# Fitting a helical minibinder to a plant NTF2 domain

A loop proline, with a phenylalanine as its next-door neighbour, marked the binding site on the target, an NTF2 domain-containing protein from green plants (Viridiplantae). A 93-residue minibinder faced this site mainly through its third helix. All structures and outcomes here were computed, and none was checked by experiment.

Target sequence: MAQMDPDAVAKAFVEHYYSTFDNNRVGLAGLYQEASMLTFEGQKIQGSQNIVAKLTSLPFQQCKHNISTVDCQPSGPASGMLVFVSGNLQLAGEEHALKFSQMFHLMPTPQGSFYVFNDIFRLNYA

Starting binder sequence: GVDFENVEFTDEGMRRLLRAVVRVLKRAAGSERALRRAFERFKRLAGEAFRRALRKARGDKKKLDQIADNFAFFMARLFRWYERIRAEARRRQ

The predicted pose of the binder on its target:
């Protein structure tokens, strides 16, 4: 099995995550599990179904995530990975994009893929 | 002025409120002091409208979540517009 470059894995995950978010948000359910937790602007939400329900209920349906930076590092001995993203969120019909930060804690699946174990999202407005 | 008494915490209502607030901020941009005062006033008024809406929705989790989401996105937009307007005003001095 080929050695995986953590930075390449993180960038591929980020591209896939936001493409899915922006184009088919319900498709994000496959990236979360029952043990997964999202903290969205301070609100804690647990479980894939609850997380996707939250994301699809946000007060916008069409958006574009434009990524500025992606940082990645190991999260410890369990082969987990921390991914920190900064960028902006462009809502359809809005002139100015909103700044955001998001942290993903990725954990390996038995199939050799990754899932989101922890997720923290913050709009940056200070 | 801007009407903070009849705010709807929906995407459409927040867009309408934001447009009105931004118009006033742009007019105030000729004075850094006036711009800051208008921005601080709008922050206070928006917070008051938010708290009123939460009180009216007490016991309705779905409505409370809707109000909170719309308020968060409104505040992010308000801060972004303030930063932009202030930066543009400073370049014109």
């Amino acid at each position: 099995m080929a050695q995986m470059d953590p930075d390449a894995v993180a960038k591929a995950f980020v591209e896939h995550y936001y493409s899915t978010f922006d184009n088919n948000r319900v498709g994000l359910a496959g990236l979360y599990q029952e043990a997964s937790m999202l903290t969205f602007e301070g609100q804690k939400i647990q479980g894939s179904q609850n997380i996707v329900a939250k994301l699809t209920s946000l007060p916008f349906q069409q958006c574009k995530h434009n990524i500025s930076t992606v940082d990645c590092q190991p999260s410890g001995p369990a082969s987990g990975m921390l991914v920190f993203v900064s960028g902006n969120l462009q809502l359809a019909g809005e002139e100015h994009a909103l700044k955001f930060s998001q942290m993903f804690h990725l954990m390996p699946t038995p199939q050799g893929s990754f899932y989101v174990f922890n997720d923290i999202f913050r709009l940056n407005y200070a | 002025g801007v009407d903070f008494e009849n705010v709807e915490f929906t995407d459409e209502g927040m867009r309408r409120l934001l447009r009105a607030v931004v118009r006033v901020l742009k007019r105030a941009a000729g004075s850094e002091r006036a711009l800051r005062r208008a921005f601080e006033r709008f922050k206070r008024l928006a917070g008051e409208a938010f708290r009123r809406a939460l009180r009216k929705a007490r016991g309705d989790k779905k409505k409370l979540d809707q109000i909170a989401d719309n308020f968060a996105f409104f505040m992010a937009r308000l801060f972004r517009w303030y930063e932009r307007i202030r930066a543009e005003a400073r370049r014109r001095q």

Each variant was made from, and compared with, the working design, meaning the best binder up to that point. All mutations were in the binder.

## The target's loops and hydrophobic pocket

The p.Phe79Trp mutation enlarged a helix 3 ring that rested against target Tyr125 and Ala126. The variant's affinity was estimated to be close to that of the working design, which stayed in place. Tryptophan touched the same two residues, so its extra surface apparently added little.

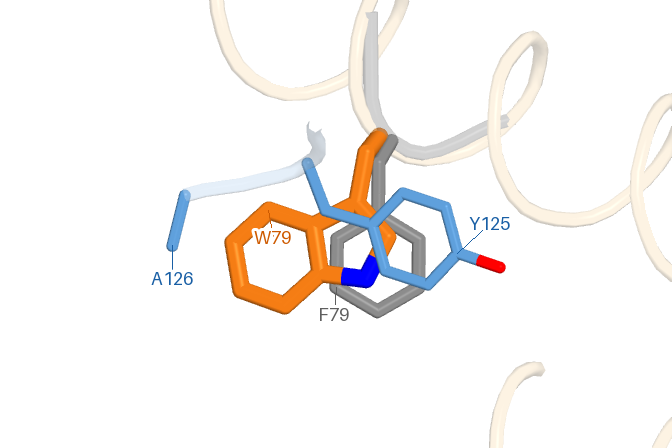
The p.Phe79Trp site, with the old side chain in gray, the new one in orange, and target Tyr125 and Ala126 in blue. Here and below, any dashes link polar atoms that lie close in one sampled model; the text goes by what most predictions agree on, which may be fewer bonds.

In p.Asn70Thr/p.Trp81Gln, two helix 3 residues changed: Asn70 had leaned on target Pro59, and Trp81 on target Glu95 and His96. This variant was expected to bind more weakly and was set aside. Thr70 only grazed Pro59, Gln81 only grazed His96, and binder Arg80 lost its hydrogen bond to the backbone of target Ala97. Thinner packing probably mattered, though neither mutation could be blamed alone.

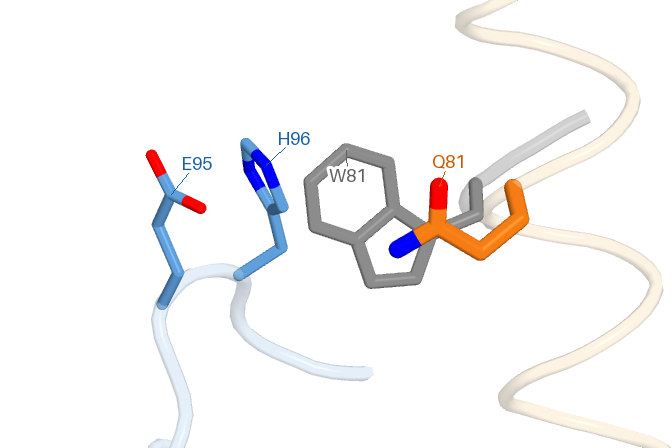
The p.Trp81Gln site beside target Glu95 and His96.

With p.Phe73Met, a flexible chain replaced the helix 3 ring seated in a pocket of target Phe40, Pro59, Phe60, Leu91, Leu98 and Leu123. According to the prediction, the variant bound far worse. No reliable bound arrangement emerged, suggesting that hydrophobicity alone could not stand in for a broad, rigid ring.

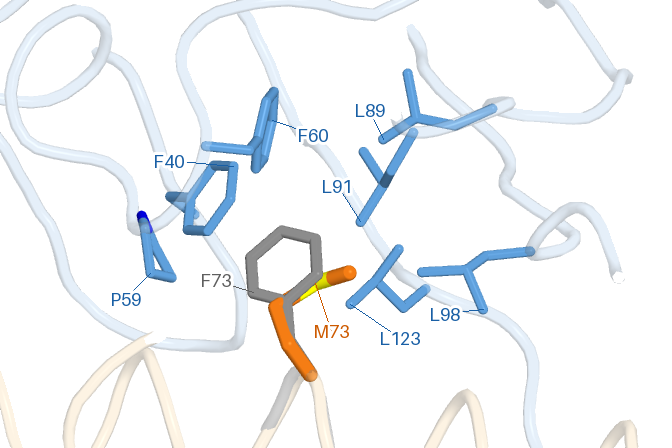
The p.Phe73Met variant laid onto the earlier pose, among target Phe40, Phe60, Leu91 and Leu98.

The p.Phe79His mutation put a smaller, more polar ring where phenylalanine met target Tyr125 and Ala126. Bearing it, the binder was predicted to bind more strongly and became the working design. His79 lay against Tyr125 alone in this structure. Histidine may have suited the interface's edge, but the contacts did not explain the gain.

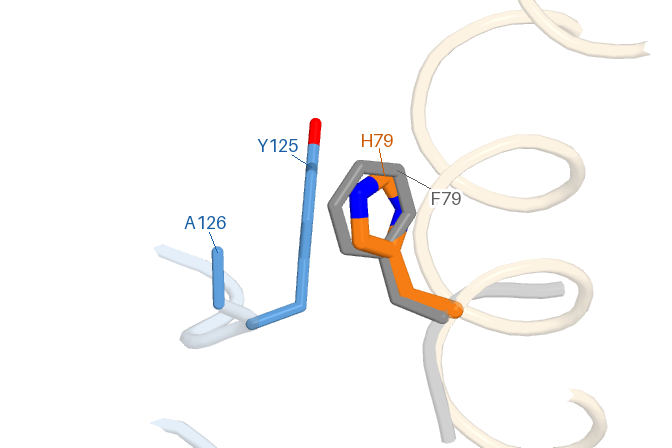
The p.Phe79His site with target Tyr125 and Ala126.

## Beside target Lys54

Binder Asp69, on helix 3, formed a salt bridge with target Lys54 and touched target Pro59; p.Asp69Trp made it bulky and neutral. In the model, this left the binder far worse at binding. The complex could not be placed with confidence, so lost charge pairing and crowding were only plausible causes.

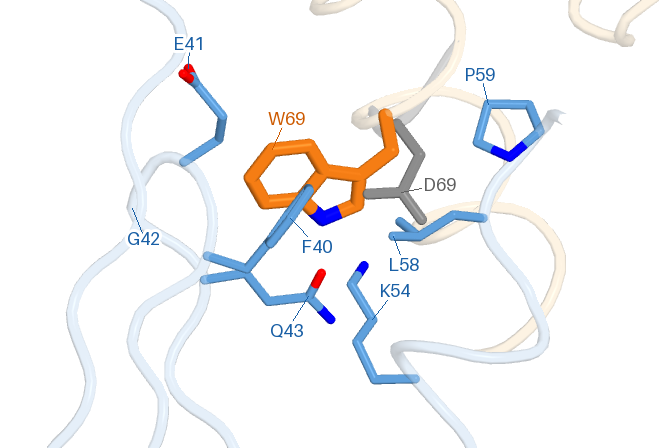
The p.Asp69Trp variant laid onto the earlier pose, near target Gln43, Lys54 and Pro59.

The p.Asp69Glu mutation kept the charge facing target Lys54 and added one methylene group. The predicted result was a large setback. The salt bridge survived, but binder residues 69, 70 and 73 all lost touch with target Pro59, and Phe73 also left target Leu91. The longer acid probably disturbed the helix's seating, which new contacts from binder Asp65 and Arg80 did not make up for.

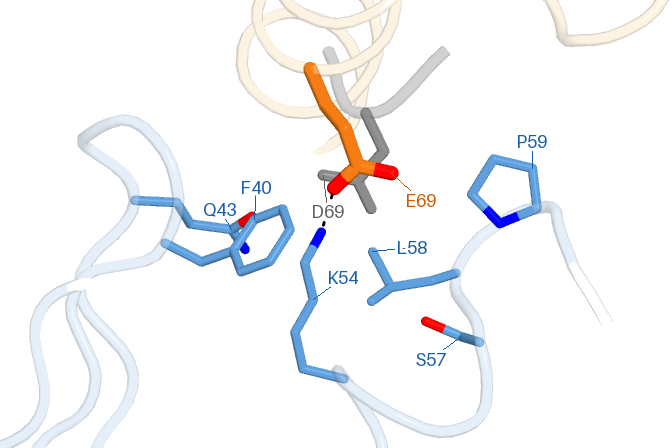
The p.Asp69Glu site with target Lys54, Leu58 and Pro59.

## Along helix 3, from target His96 to the pocket

In p.Arg84Val, a short branched side chain replaced a long cationic one lying on target His96. Affinity was estimated to be higher, and the mutation joined His79 in the working design. Val84 kept the His96 contact, while binder Arg80 no longer sat close to target Lys99. Less repulsion between those positive charges may have helped.

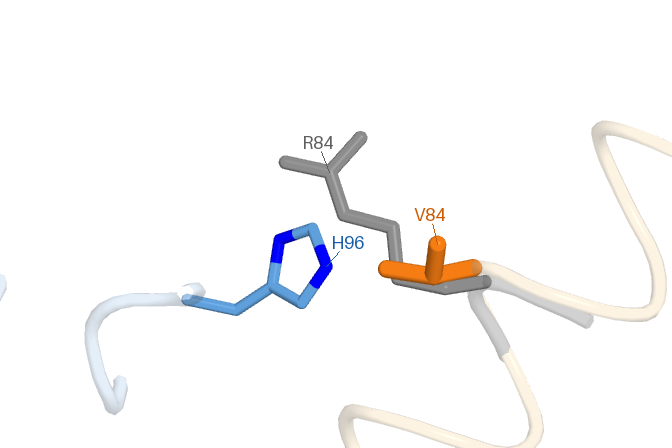
The p.Arg84Val site against target His96.

The p.Met75Tyr/p.Ala76Glu variant altered Met75, which touched target Tyr125, and Ala76, which nestled among target Leu98, Leu123 and Tyr125. It was expected to bind far more weakly than the working design. No dependable pose was found. Pushing a carboxylate against leucines was a likely penalty, although the two effects were not separated.

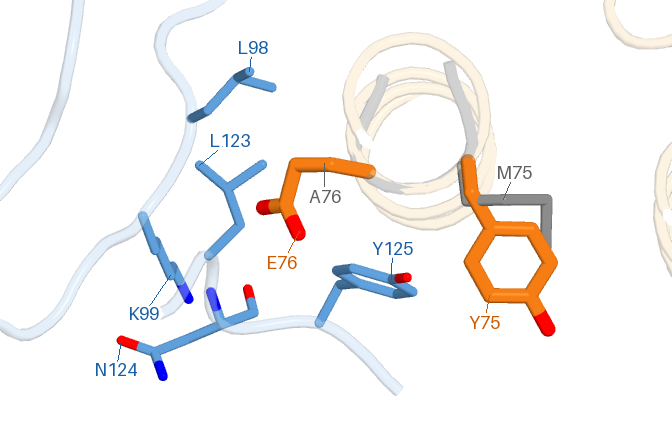
The p.Met75Tyr/p.Ala76Glu variant laid onto the earlier pose, by target Leu98, Leu123 and Tyr125.

With p.Phe73Lys, a charged chain replaced the ring in the target's hydrophobic pocket. The prediction had this variant binding far worse. Lys73 hydrogen-bonded to the backbone of target Pro59 and paired with target Glu94, but lacked the ring's contacts with Phe40, Leu98 and Leu123. The pose shifted, breaking a hydrogen bond that binder Asp69 had by then formed with target Gln43. New polar links apparently could not repay the lost packing.

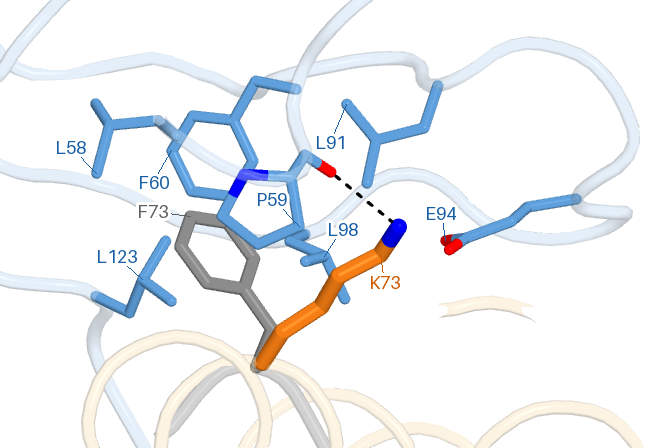
The p.Phe73Lys site with target Pro59, Phe60, Leu91 and Glu94.

The p.Asn70Met/p.Ala76Trp variant enlarged both the asparagine on target Pro59 and the alanine facing target Leu98, Leu123 and Tyr125. Carrying both, the binder was modelled as binding much less strongly. Met70 found no stable partner. Trp76 kept alanine's neighbours, reached target Leu89 and hydrogen-bonded to the backbone of target Lys99 and Asn124. However, binder Phe73 lost target Leu91 and Leu98, and binder Asp69 lost Gln43. The large ring may have gained its contacts by levering its neighbours away.

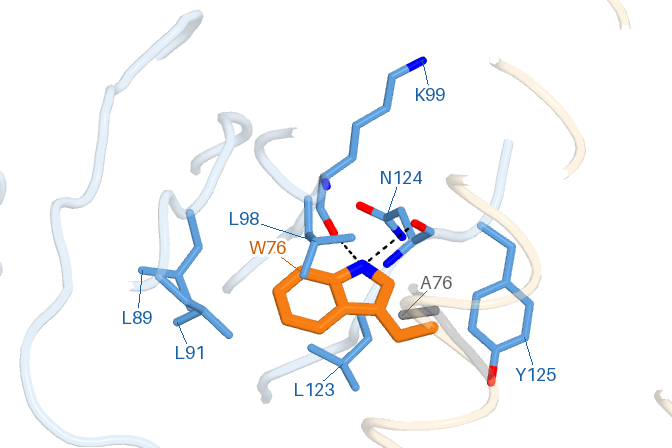
The p.Ala76Trp site among target Leu89, Leu98, Leu123 and Tyr125.

## The Pro59 edge and the Tyr125 patch

The p.Asp11Val/p.Asp65Ser variant removed two acids: Asp11 on helix 1, which by then only brushed target Pro59, and Asp65 on helix 3, which skimmed target Gln43 and Lys54. In the model, the pair left the binder better at binding, and both were carried forward. Val11 settled on Pro59, Ser65 hydrogen-bonded to Lys54, and binder Asp69 gained contact with target Leu58. Valine plausibly suited the nonpolar proline ring and serine the lysine's amino group, but the credit could not be divided.

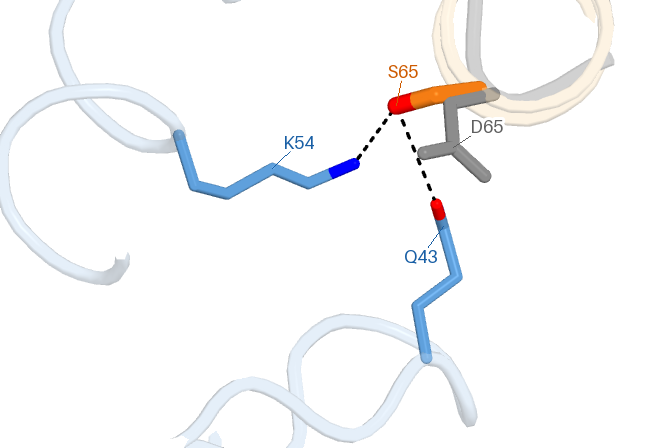
The p.Asp65Ser site with target Gln43 and Lys54.

The p.Ala76Val mutation added two methyl groups against target Leu98, Leu123 and Tyr125. The computed outcome was a large setback. Val76 retained those partners, yet contacts vanished between binder Asp69 and target Leu58, binder Ala72 and target Glu41, and binder His79 and target Ala126, all present in the working design. Even modest bulk here seemed to prop the helix away.

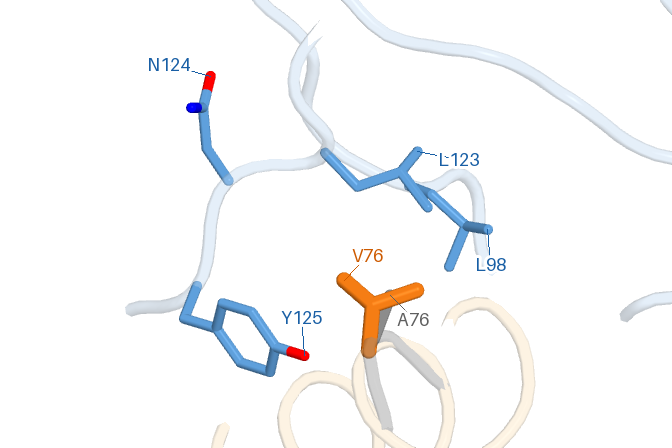
The p.Ala76Val site with target Leu98, Leu123 and Tyr125.

## Between target Gln43 and Lys54

In p.Asp69Trp/p.His79Tyr, the aspartate being replaced had bonded to target Gln43 and Lys54 and rested on Leu58 and Pro59, while the histidine had touched target Tyr125 and Ala126. Affinity was estimated to be far lower than the working design's. Tyr79 kept the same partners, whereas Trp69 lay against target Phe40, Lys54, Leu58 and Pro59 without either polar bond. Tryptophan's earlier result on its own made it the likelier cause.

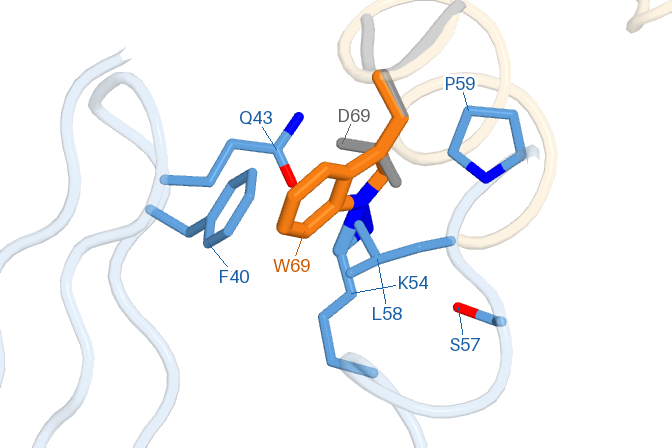
The p.Asp69Trp site with target Phe40, Lys54, Leu58 and Pro59.

The p.Asp69Val mutation exchanged that same partner of Gln43 and Lys54 for a nonpolar residue of similar size. The variant was expected to bind more weakly. Val69 touched only target Pro59, suggesting that compactness was not enough without the carboxylate.

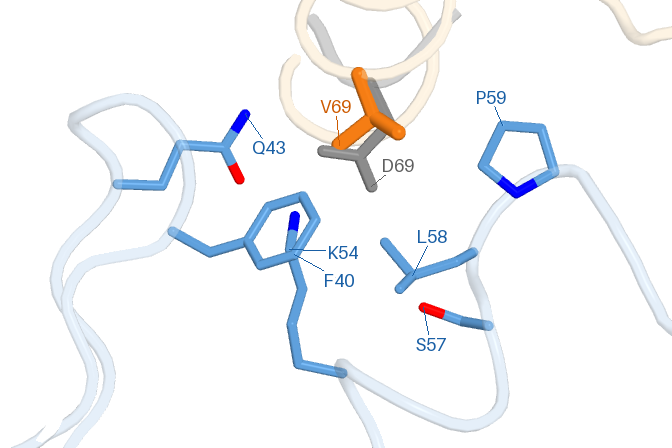
The p.Asp69Val site near target Gln43, Lys54 and Pro59.

The p.Asp69Val/p.Met75Tyr variant combined that exchange with a ring in place of Met75, which now scarcely reached target Tyr125. According to the prediction, it bound worse than the working design. Tyr75 did pack against Tyr125, but Val69 again met only Pro59, and the added packing apparently could not offset the missing polar bonds.

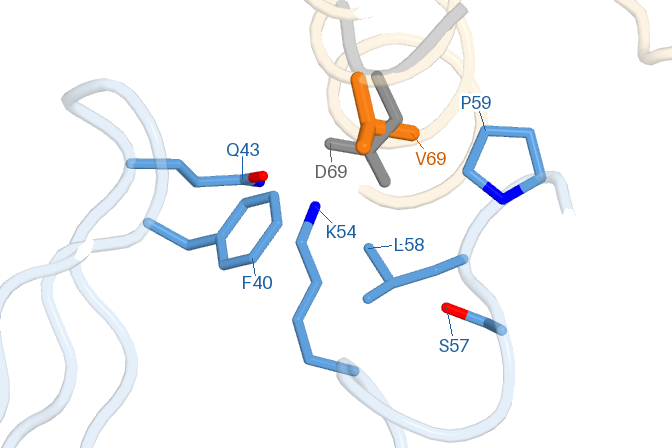
The p.Asp69Val site in the double variant, with target Gln43, Lys54 and Pro59.

The p.Asp69Glu mutation was also made in the working design carrying Val11 and Ser65, where aspartate held both target Gln43 and Lys54. With it, the binder was predicted to bind less strongly. Glu69 preserved the salt bridge and the packing on target Leu58 and Pro59 but missed Gln43. Side-chain length therefore seemed to matter along with charge.

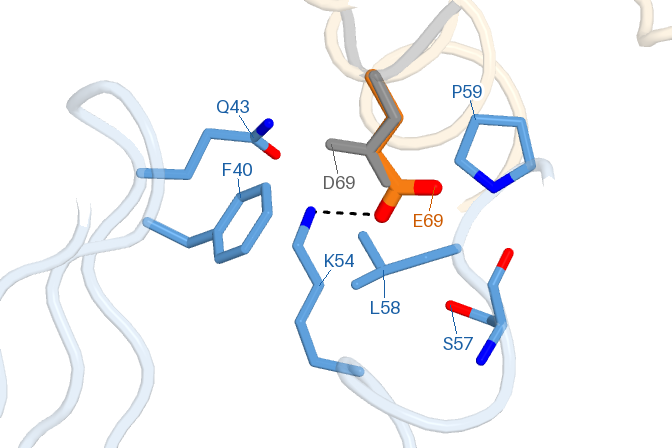
The p.Asp69Glu site with target Gln43, Lys54, Leu58 and Pro59.

## The whole interface

The best design overall was p.Asp11Val/p.Asp65Ser/p.Phe79His/p.Arg84Val. It had a confidently modelled interface and was predicted to bind far better than the start.

Final binder sequence: GVDFENVEFTVEGMRRLLRAVVRVLKRAAGSERALRRAFERFKRLAGEAFRRALRKARGDKKKLSQIADNFAFFMARLHRWYEVIRAEARRRQ

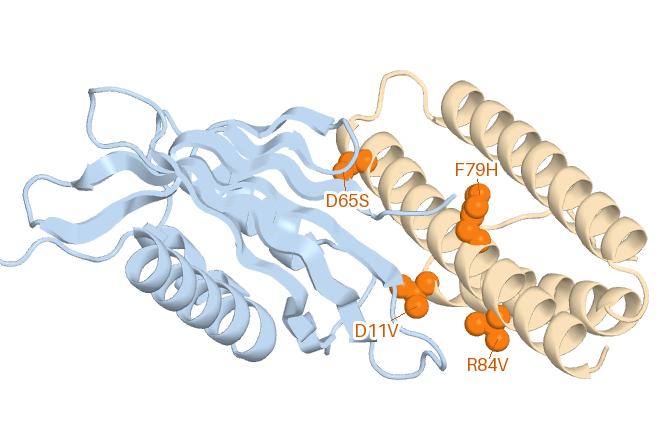
The final complex, with the target in pale blue, the binder in pale orange, and side chains that differ from the start as orange spheres.

The predictions favored a binder built around three helix 3 positions: an aromatic Phe73 filling the hydrophobic pocket, a tiny Ala76 against target Leu98, Leu123 and Tyr125, and a short acidic Asp69 joining target Gln43 and Lys54. Around them, they favored Val11 and Ser65 as a pair near target Pro59 and Lys54, His79 by target Tyr125, and compact Val84 on target His96. Binder Asn70 and Trp81 were best retained, though neither was varied alone, and the salt bridge from binder Arg77 to target Glu94 persisted untested. The changes to avoid were flexible or charged replacements at 73, added bulk at 76, and longer or nonpolar side chains at 69, even when they offered new contacts of their own.